# Designing a minibinder against superoxide dismutase [Cu-Zn]

The target is superoxide dismutase [Cu-Zn]: MNPMIGGHFQSAANQAIQGMLMVHVMDGHLMLKGKVMGLKPNSEHGFHIHEVGDCSKADFSSAGGHFNPAKTKHGAPDDVHHAGDLPNLQANAQGEAPIEIMLMDLSVDPGAANTLIGRAVVIHANPDDYTTQPAGNSGGRIACAVISQM

The starting binder is: QRMTREEFLESDAFRRDVEELIEDFFGSLEDGPFDRELRESFQRYFRRNPDLMEMLLRRVRAR

The two are predicted to dock like this:
């Protein structure tokens, strides 16, 4: 059967961030879907898949670096970049940011090098500038979600 | 009427609350075999994480 993959966000101690995400498989494509609440109104945040699905450290350092199975440079989603480099989250006036992102070069097969299973999704304090190495100058990690089978 | 947590997690009220969260976080899901499996997965997830469900519902309903 097709596994249902996703999780919920754990917030950094100085934040009140809540949210959920899932990986939706449709016609040979993967979509990351969900929503984040409790962001600063009208703010923009770096949004990345990280290699290790471990949100246990208070600063989320346990998640490791950006997921980069192809060992490329950090970049914009439509350029040469890490497989885990996602478009920035955009919070509306209510501090909510929808997630609806087509995933490229990623898999739901647990045995694949580019699998999403067992990774983490991290929200950063600042916007990803899409050029600065290694992390787009996104600042600290303010929320973390483990991607697992639901 | 008040239910125990165990009774609630098997109730139609629980299933309706899960649907509310699915709708709020993911929008309406299209009908189909995959949609049924998705709903069941969220029900299992929230049965294992009832405090999370309560927290999310509180936040969603406070808007």
């Amino acid at each position: 059967m097709n596994p249902m993959i996703g999780g919920h966000f754990q917030s950094a101690a100085n934040q009140a961030i809540q949210g959920m995400l899932m990986v939706h498989v449709m016609d040979g494509h993967l979509m990351l879907k969900g929503k984040v609440m409790g962001l600063k109104p009208n703010s923009e945040h770096g949004f990345h898949i990280h290699e290790v699905g471990d949100c246990s450290k208070a600063d989320f350092s346990s998640a490791g670096g950006h997921f980069n199975p192809a060992k490329t440079k950090h970049g914009a989603p439509d350029d040469v970049h890490h497989a885990g480099d996602l478009p920035n989250l955009q919070a509306n006036a209510q501090g909510e940011a929808p997630i609806e992102i087509m995933l490229m070069d990623l898999s739901v097969d647990p045995g694949a090098a580019n699998t999403l299973i067992g990774r983490a999704v991290v929200i950063h304090a600042n916007p990803d500038d899409y050029t600065t190495q290694p992390a787009g100058n996104s600042g600290g990690r303010i929320a973390c979600a483990v991607i697992s089978q639901m | 009427q008040r239910m125990t947590r165990e009774e609630f997690l098997e109730s139609d009220a629980f299933r309706r609350d899960v649907e509310e969260l699915i709708e709020d976080f993911f929008g309406s899901l299209e009908d189909g075999p995959f949609d049924r499996e998705l709903r069941e997965s969220f029900q299992r997830y929230f049965r294992r994480n009832p405090d999370l469900m309560e927290m999310l519902l509180r936040r969603v309903r406070a808007r």

All structures and binding effects here come from computed models of the complex and their interface scores, not from measurements.

## Helix 2 and the target's strands

The first design changes F to Y at binder positions 25 (helix 2) and 46 (helix 3). Predicted binding is far weaker, so the starting binder remains the reference. F25 lies against target G19, M20, K35 and M37, and F46 against target M20, but the double mutant has no reliably modelled binding position. Burying a hydroxyl among methionines may be costly, though either mutation could be responsible.

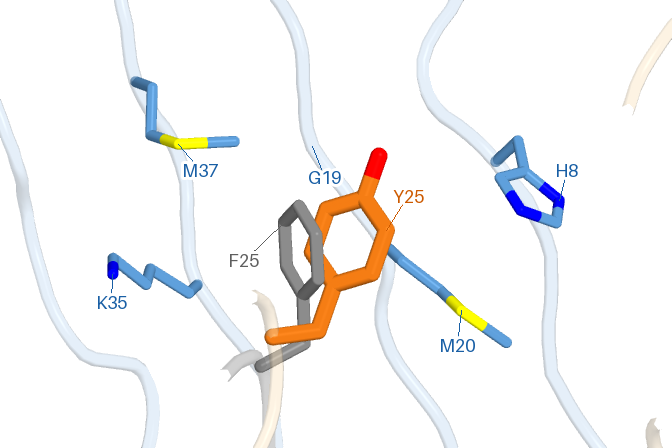
F to Y at position 25 near target G19, M20, K35 and M37, with the old side chain gray, the new one orange and target residues blue. Dashes in these pictures mark polar contacts in a single prediction; some don't hold up in repeat predictions, and the text doesn't count them.

Next come D to V at position 24 in helix 2 and R to F at position 59 in helix 4. This is a predicted gain, and it becomes the reference. V24 gives up the salt bridge to target K35 but keeps a backbone hydrogen bond to it, and binder F25 adds another. F59 still covers target Q18 and M37, without the arginine's hydrogen bonds to target A16 and Q18. Better backbone pairing may outweigh the lost polar contacts.

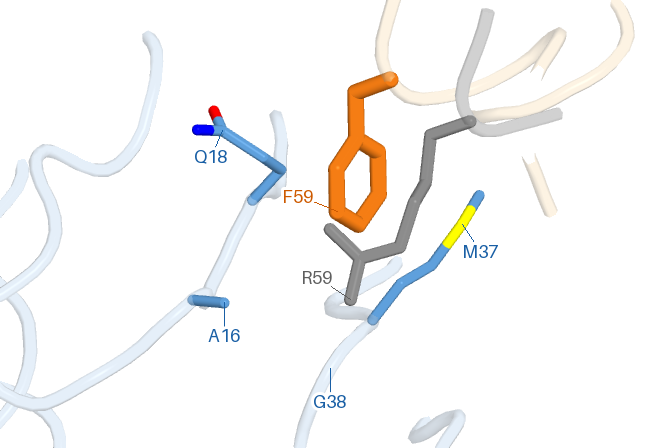
R to F at position 59, with target A16, Q18 and M37.

Changing F to W at position 25 and M to A at position 55 in helix 4 is expected to reduce affinity sharply. The indole reaches target Q18, but the backbone bond from position 25 to target K35 disappears, and binder Y45 and F46 come off target M20. A55 loses the methionine's contact with target Q18. An oversized ring may be prying the surfaces apart, although the alanine could contribute.

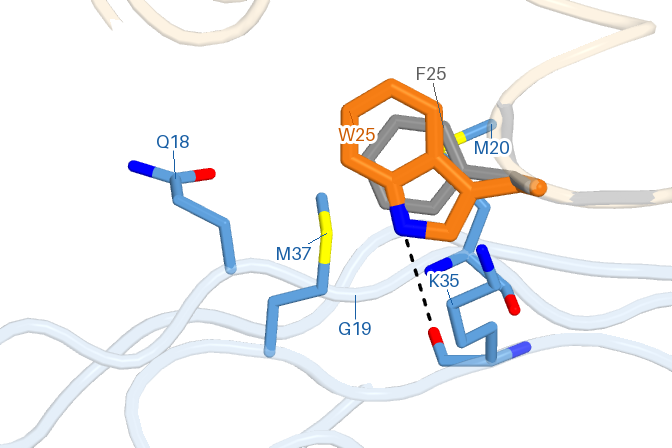
F to W at position 25, with target Q18, G19, M20, K35 and M37.

F to P at position 25, with L to S at position 38 in helix 3, gives a large predicted loss. The binder shifts, P25 makes no lasting contact, and S38 only grazes target M4 where leucine covered M4 and M22. Binder V24 loses its bond to target K35, and F26 leaves target M20 and L21. Proline has no amide hydrogen and tends to distort helices, which probably compounds the loss of two hydrophobic side chains.

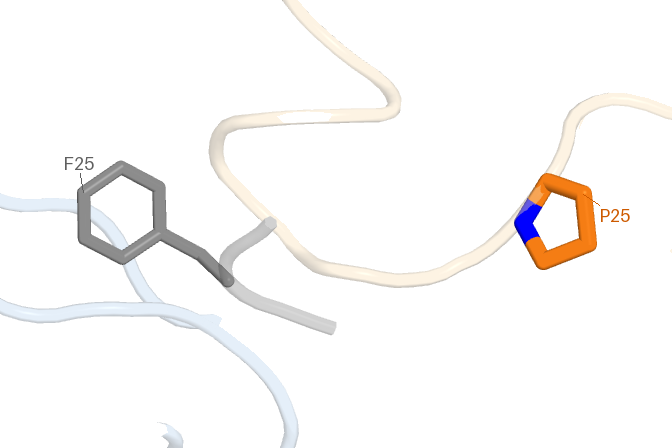
F to P at position 25, with the old binder laid onto the new pose and no target residue close enough to draw.

## Around target H8, Q18 and M20

With Y to K at position 45 in helix 3 and L to F at position 52 in helix 4, predicted binding is about the same. K45 preserves the tyrosine's hydrogen bond to target H8 and its contact with M20, while losing target M150. F52 rests on target H8 as leucine does. A long chain with a polar tip can apparently do much of the tyrosine's job.

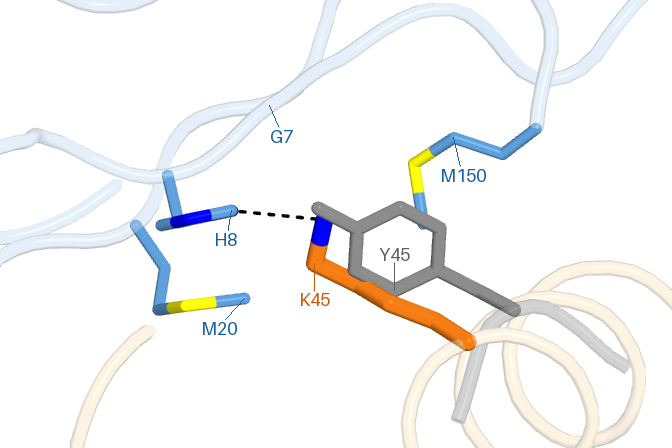
Y to K at position 45, with target G7, H8, M20 and M150.

Replacing F with L at both positions 25 and 59 leaves the score essentially level. L25 touches only target M20 and lacks the backbone bond to K35, while L59 retains target Q18 and M37. Binder Y45 engages target H8 more fully, which may compensate. Position 25 therefore need not be aromatic, and its backbone bond is dispensable here.

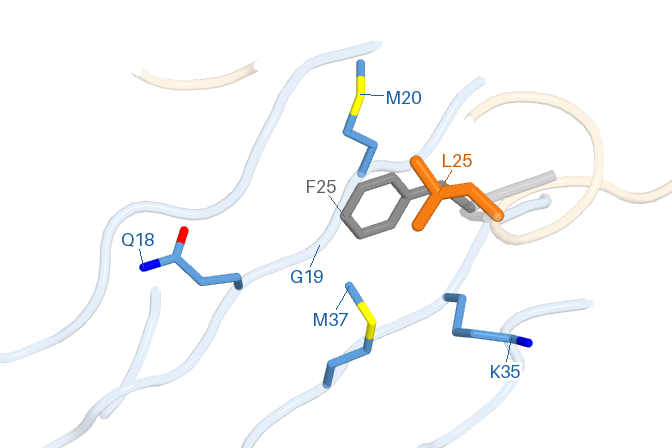
F to L at position 25, with target Q18, G19, M20, K35 and M37.

The next design combines R to E at position 15 in helix 2 with F to R at position 59. Expected affinity hardly moves. Neither residue at 15 has a persistent target contact. R59 regains its hydrogen bond to the target A16 backbone and stays on Q18, but leaves M37. Since restoring arginine costs so little, the earlier gain more likely comes from V24.

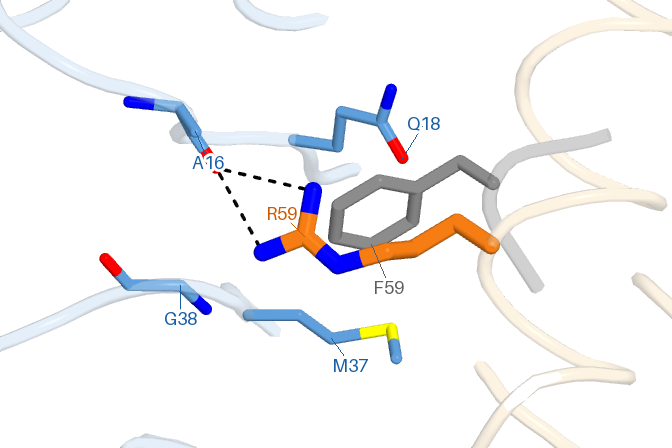
F to R at position 59, with target A16, Q18 and M37.

F to M at position 42 in helix 3, together with M to R at position 55, is superior by the score and becomes the reference. In the previous reference F42 touches only target M150, whereas M42 also reaches target M20. R55 just brushes target Q18, and binder F34 and E37 gain packing around target M4. A flexible methionine may help helix 3 settle, but the two mutations' effects cannot be separated.

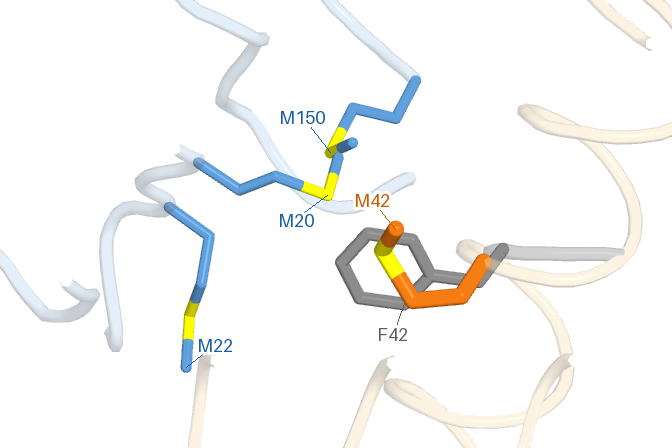
F to M at position 42, with target M20, M22 and M150.

## Helix 3 and the ends of the target chain

Shortening two side chains, E to D at position 37 in helix 3 and L to V at position 52, makes no real difference to predicted binding. D37 largely withdraws from target M4, while binder S41 gains a hydrogen bond to that residue's backbone. V52 still reaches target H8, so this position seems tolerant of different hydrophobic sizes.

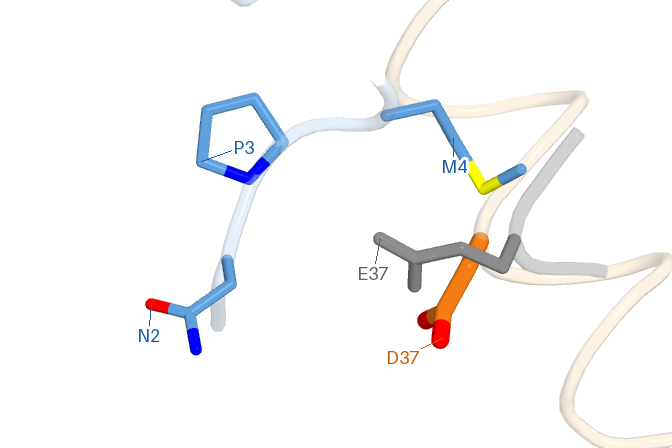
E to D at position 37, with target N2, P3 and M4.

S to D at position 41 in helix 3 and L to D at position 52 are together expected to hurt. Both aspartates keep the old packing and add hydrogen bonds, D41 to the target M4 backbone and D52 to target H8, while binder E37 loses M4. Stripping water from carboxylates may cost more than these bonds return.

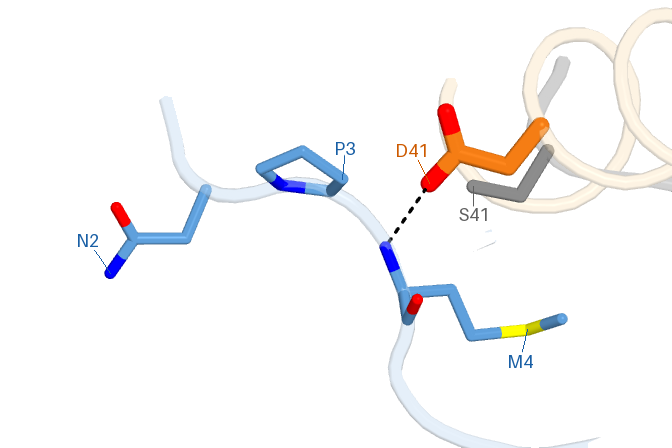
S to D at position 41, with target N2, P3 and M4.

Pairing R to E at position 15 with L to V at position 52 is predicted to be neutral. Position 15 again stays clear of the target, and valine preserves the contact with target H8. Both mutations appear tolerated, and neither is carried forward.

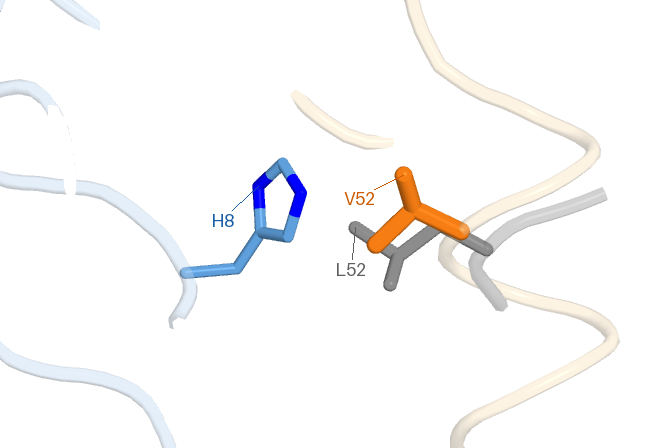
L to V at position 52, beside target H8.

I to T at position 22 in helix 2, with E to D at position 37, is expected to enhance affinity and becomes the reference. Neither residue at 22 makes steady contact. D37 skims target M1, N2 and M4, binder S41 again bonds to the target M4 backbone, and M42 leaves target M150. Because D37 brings no gain alongside V52, T22 may matter indirectly, but the contacts do not explain the improvement.

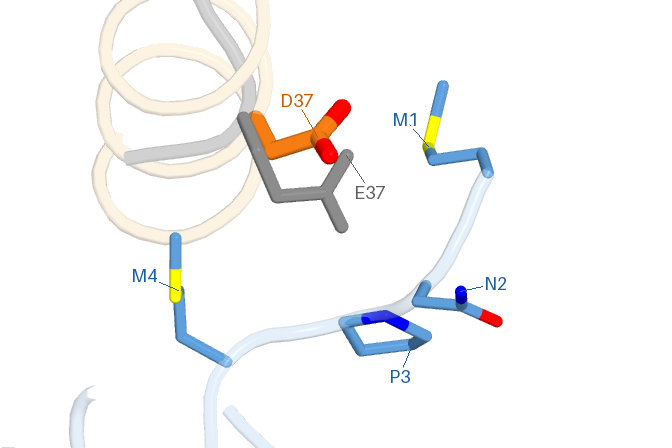
E to D at position 37, with target M1, N2, P3 and M4.

Two helix 3 mutations, E to H at position 40 and R to K at position 44, leave predicted affinity roughly unchanged. H40 lies against target M1 as glutamate does. K44 loses the arginine's hydrogen bond to the target M150 backbone and scarcely touches that residue. Bonds to a chain end, which is often mobile, may be worth little.

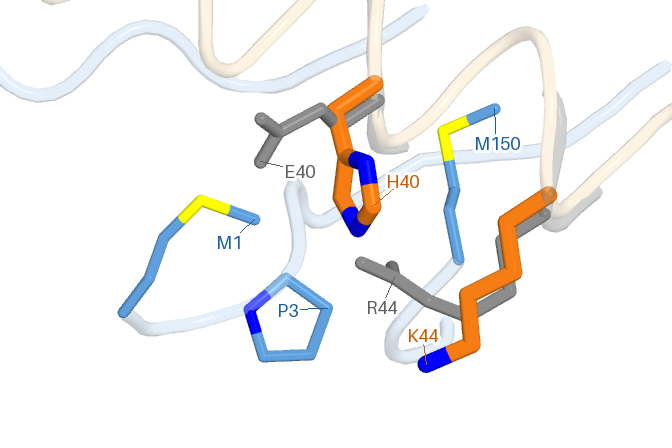
R to K at position 44 and E to H at position 40, with target M1, P3 and M150.

## The surface from target M22 to M37

Predicted binding is weaker with F to H at position 34 in helix 3 and M to F at position 42. F34 spans target M4, M22 and H24, whereas H34 keeps only H24, adding a hydrogen bond to it. F42 gives up target M20 for a glancing contact with M22. The new bond probably cannot replace the methionine packing lost at both positions.

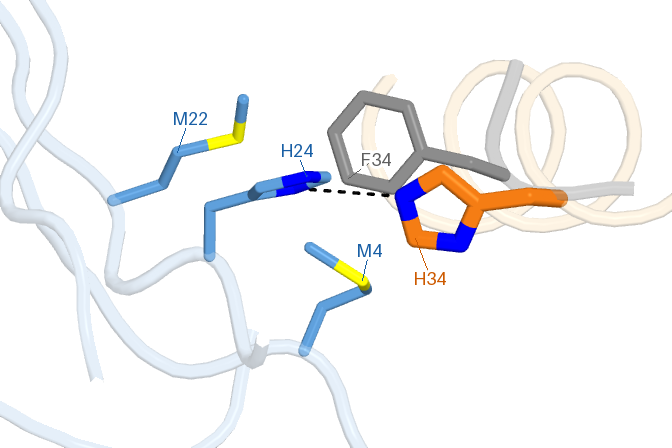
F to H at position 34, with target M4, M22 and H24.

F to M at position 26 in helix 2, with V to D at position 60 in helix 4, is inferior by the score. M26 keeps target M20, L21, M22 and G34 but misses K33, and binder F34 slips off target M22. D60 loses the valine's light touch on target M37. A flat ring may cover these strands better, though the added charge could also contribute.

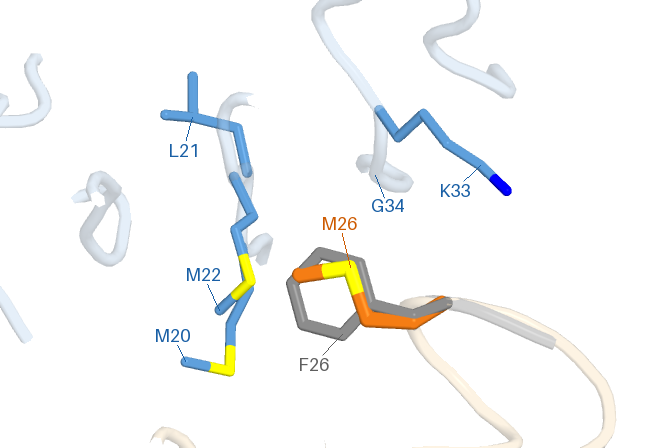
F to M at position 26, with target M20, L21, M22, K33 and G34.

D to N at position 37 and F to S at position 59 produce no clear predicted change. N37 hydrogen-bonds to the target N2 backbone and rests on M4. S59 exchanges packing on target Q18 and M37 for a hydrogen bond to Q18, while binder V60 moves onto M37. Position 59 again looks permissive.

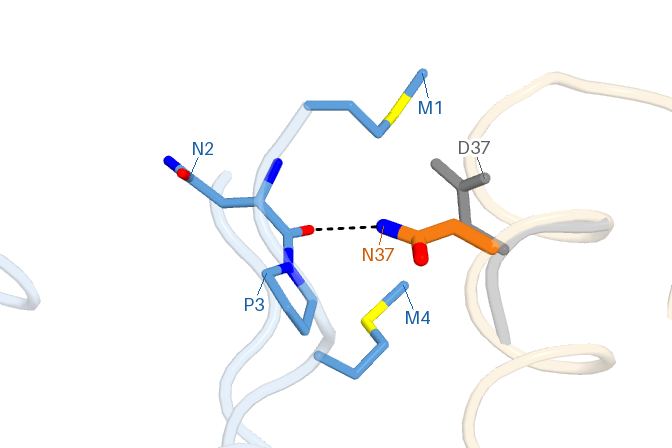
D to N at position 37, with target M1, N2, P3 and M4.

Changing F to L at both positions 26 and 34 is a predicted loss. L26 retains target M20, L21 and M22 but no longer reaches K33 or G34. L34 loses the phenylalanine's contacts with target M4, M22 and H24 altogether. Leucine seems too short to span these surfaces, although neither position is tested alone.

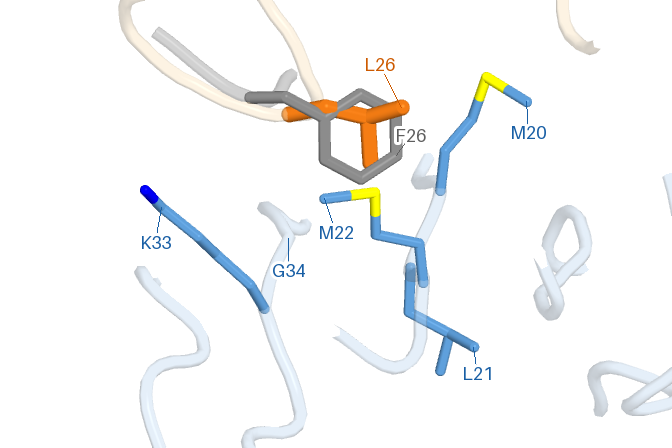
F to L at position 26, with target M20, L21, M22, K33 and G34.

## What this target wants

The best design carries I to T at position 22, D to V at 24, E to D at 37, F to M at 42, M to R at 55 and R to F at 59. Its interface is confidently modelled, and its predicted binding is far stronger than the starting binder's.

Its sequence is: QRMTREEFLESDAFRRDVEELTEVFFGSLEDGPFDRDLRESMQRYFRRNPDLMERLLRFVRAR

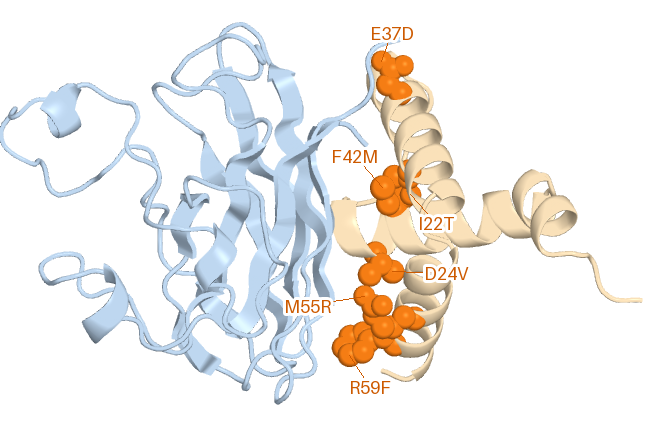
The whole final complex, with the target pale blue, the binder pale orange and side chains that differ from the start as orange spheres.

The predictions favor hydrophobic coverage of target M4, M20, M22 and M37. Binder F25, F26 and F34 carry much of it, supported by L38, M42, F46 and L56. Phenylalanine is favored at 26 and 34, and phenylalanine or leucine at 25. The best models also have valine at 24, with a backbone bond to target K35, and flexible methionine at 42. Near target H8, binder position 45 accepts tyrosine or lysine as a long hydrogen-bonding side chain, and 52 accepts leucine, valine or phenylalanine. Positions 15, 40, 44 and 59 appear forgiving.

The predictions disfavor designs with tyrosine, tryptophan or proline at 25, smaller or non-aromatic replacements at 26 and 34, or aspartate at 41 and 52, although all this evidence comes from paired mutations. On this methionine-rich surface, an extra hydrogen bond is not expected to make up for lost hydrophobic fit.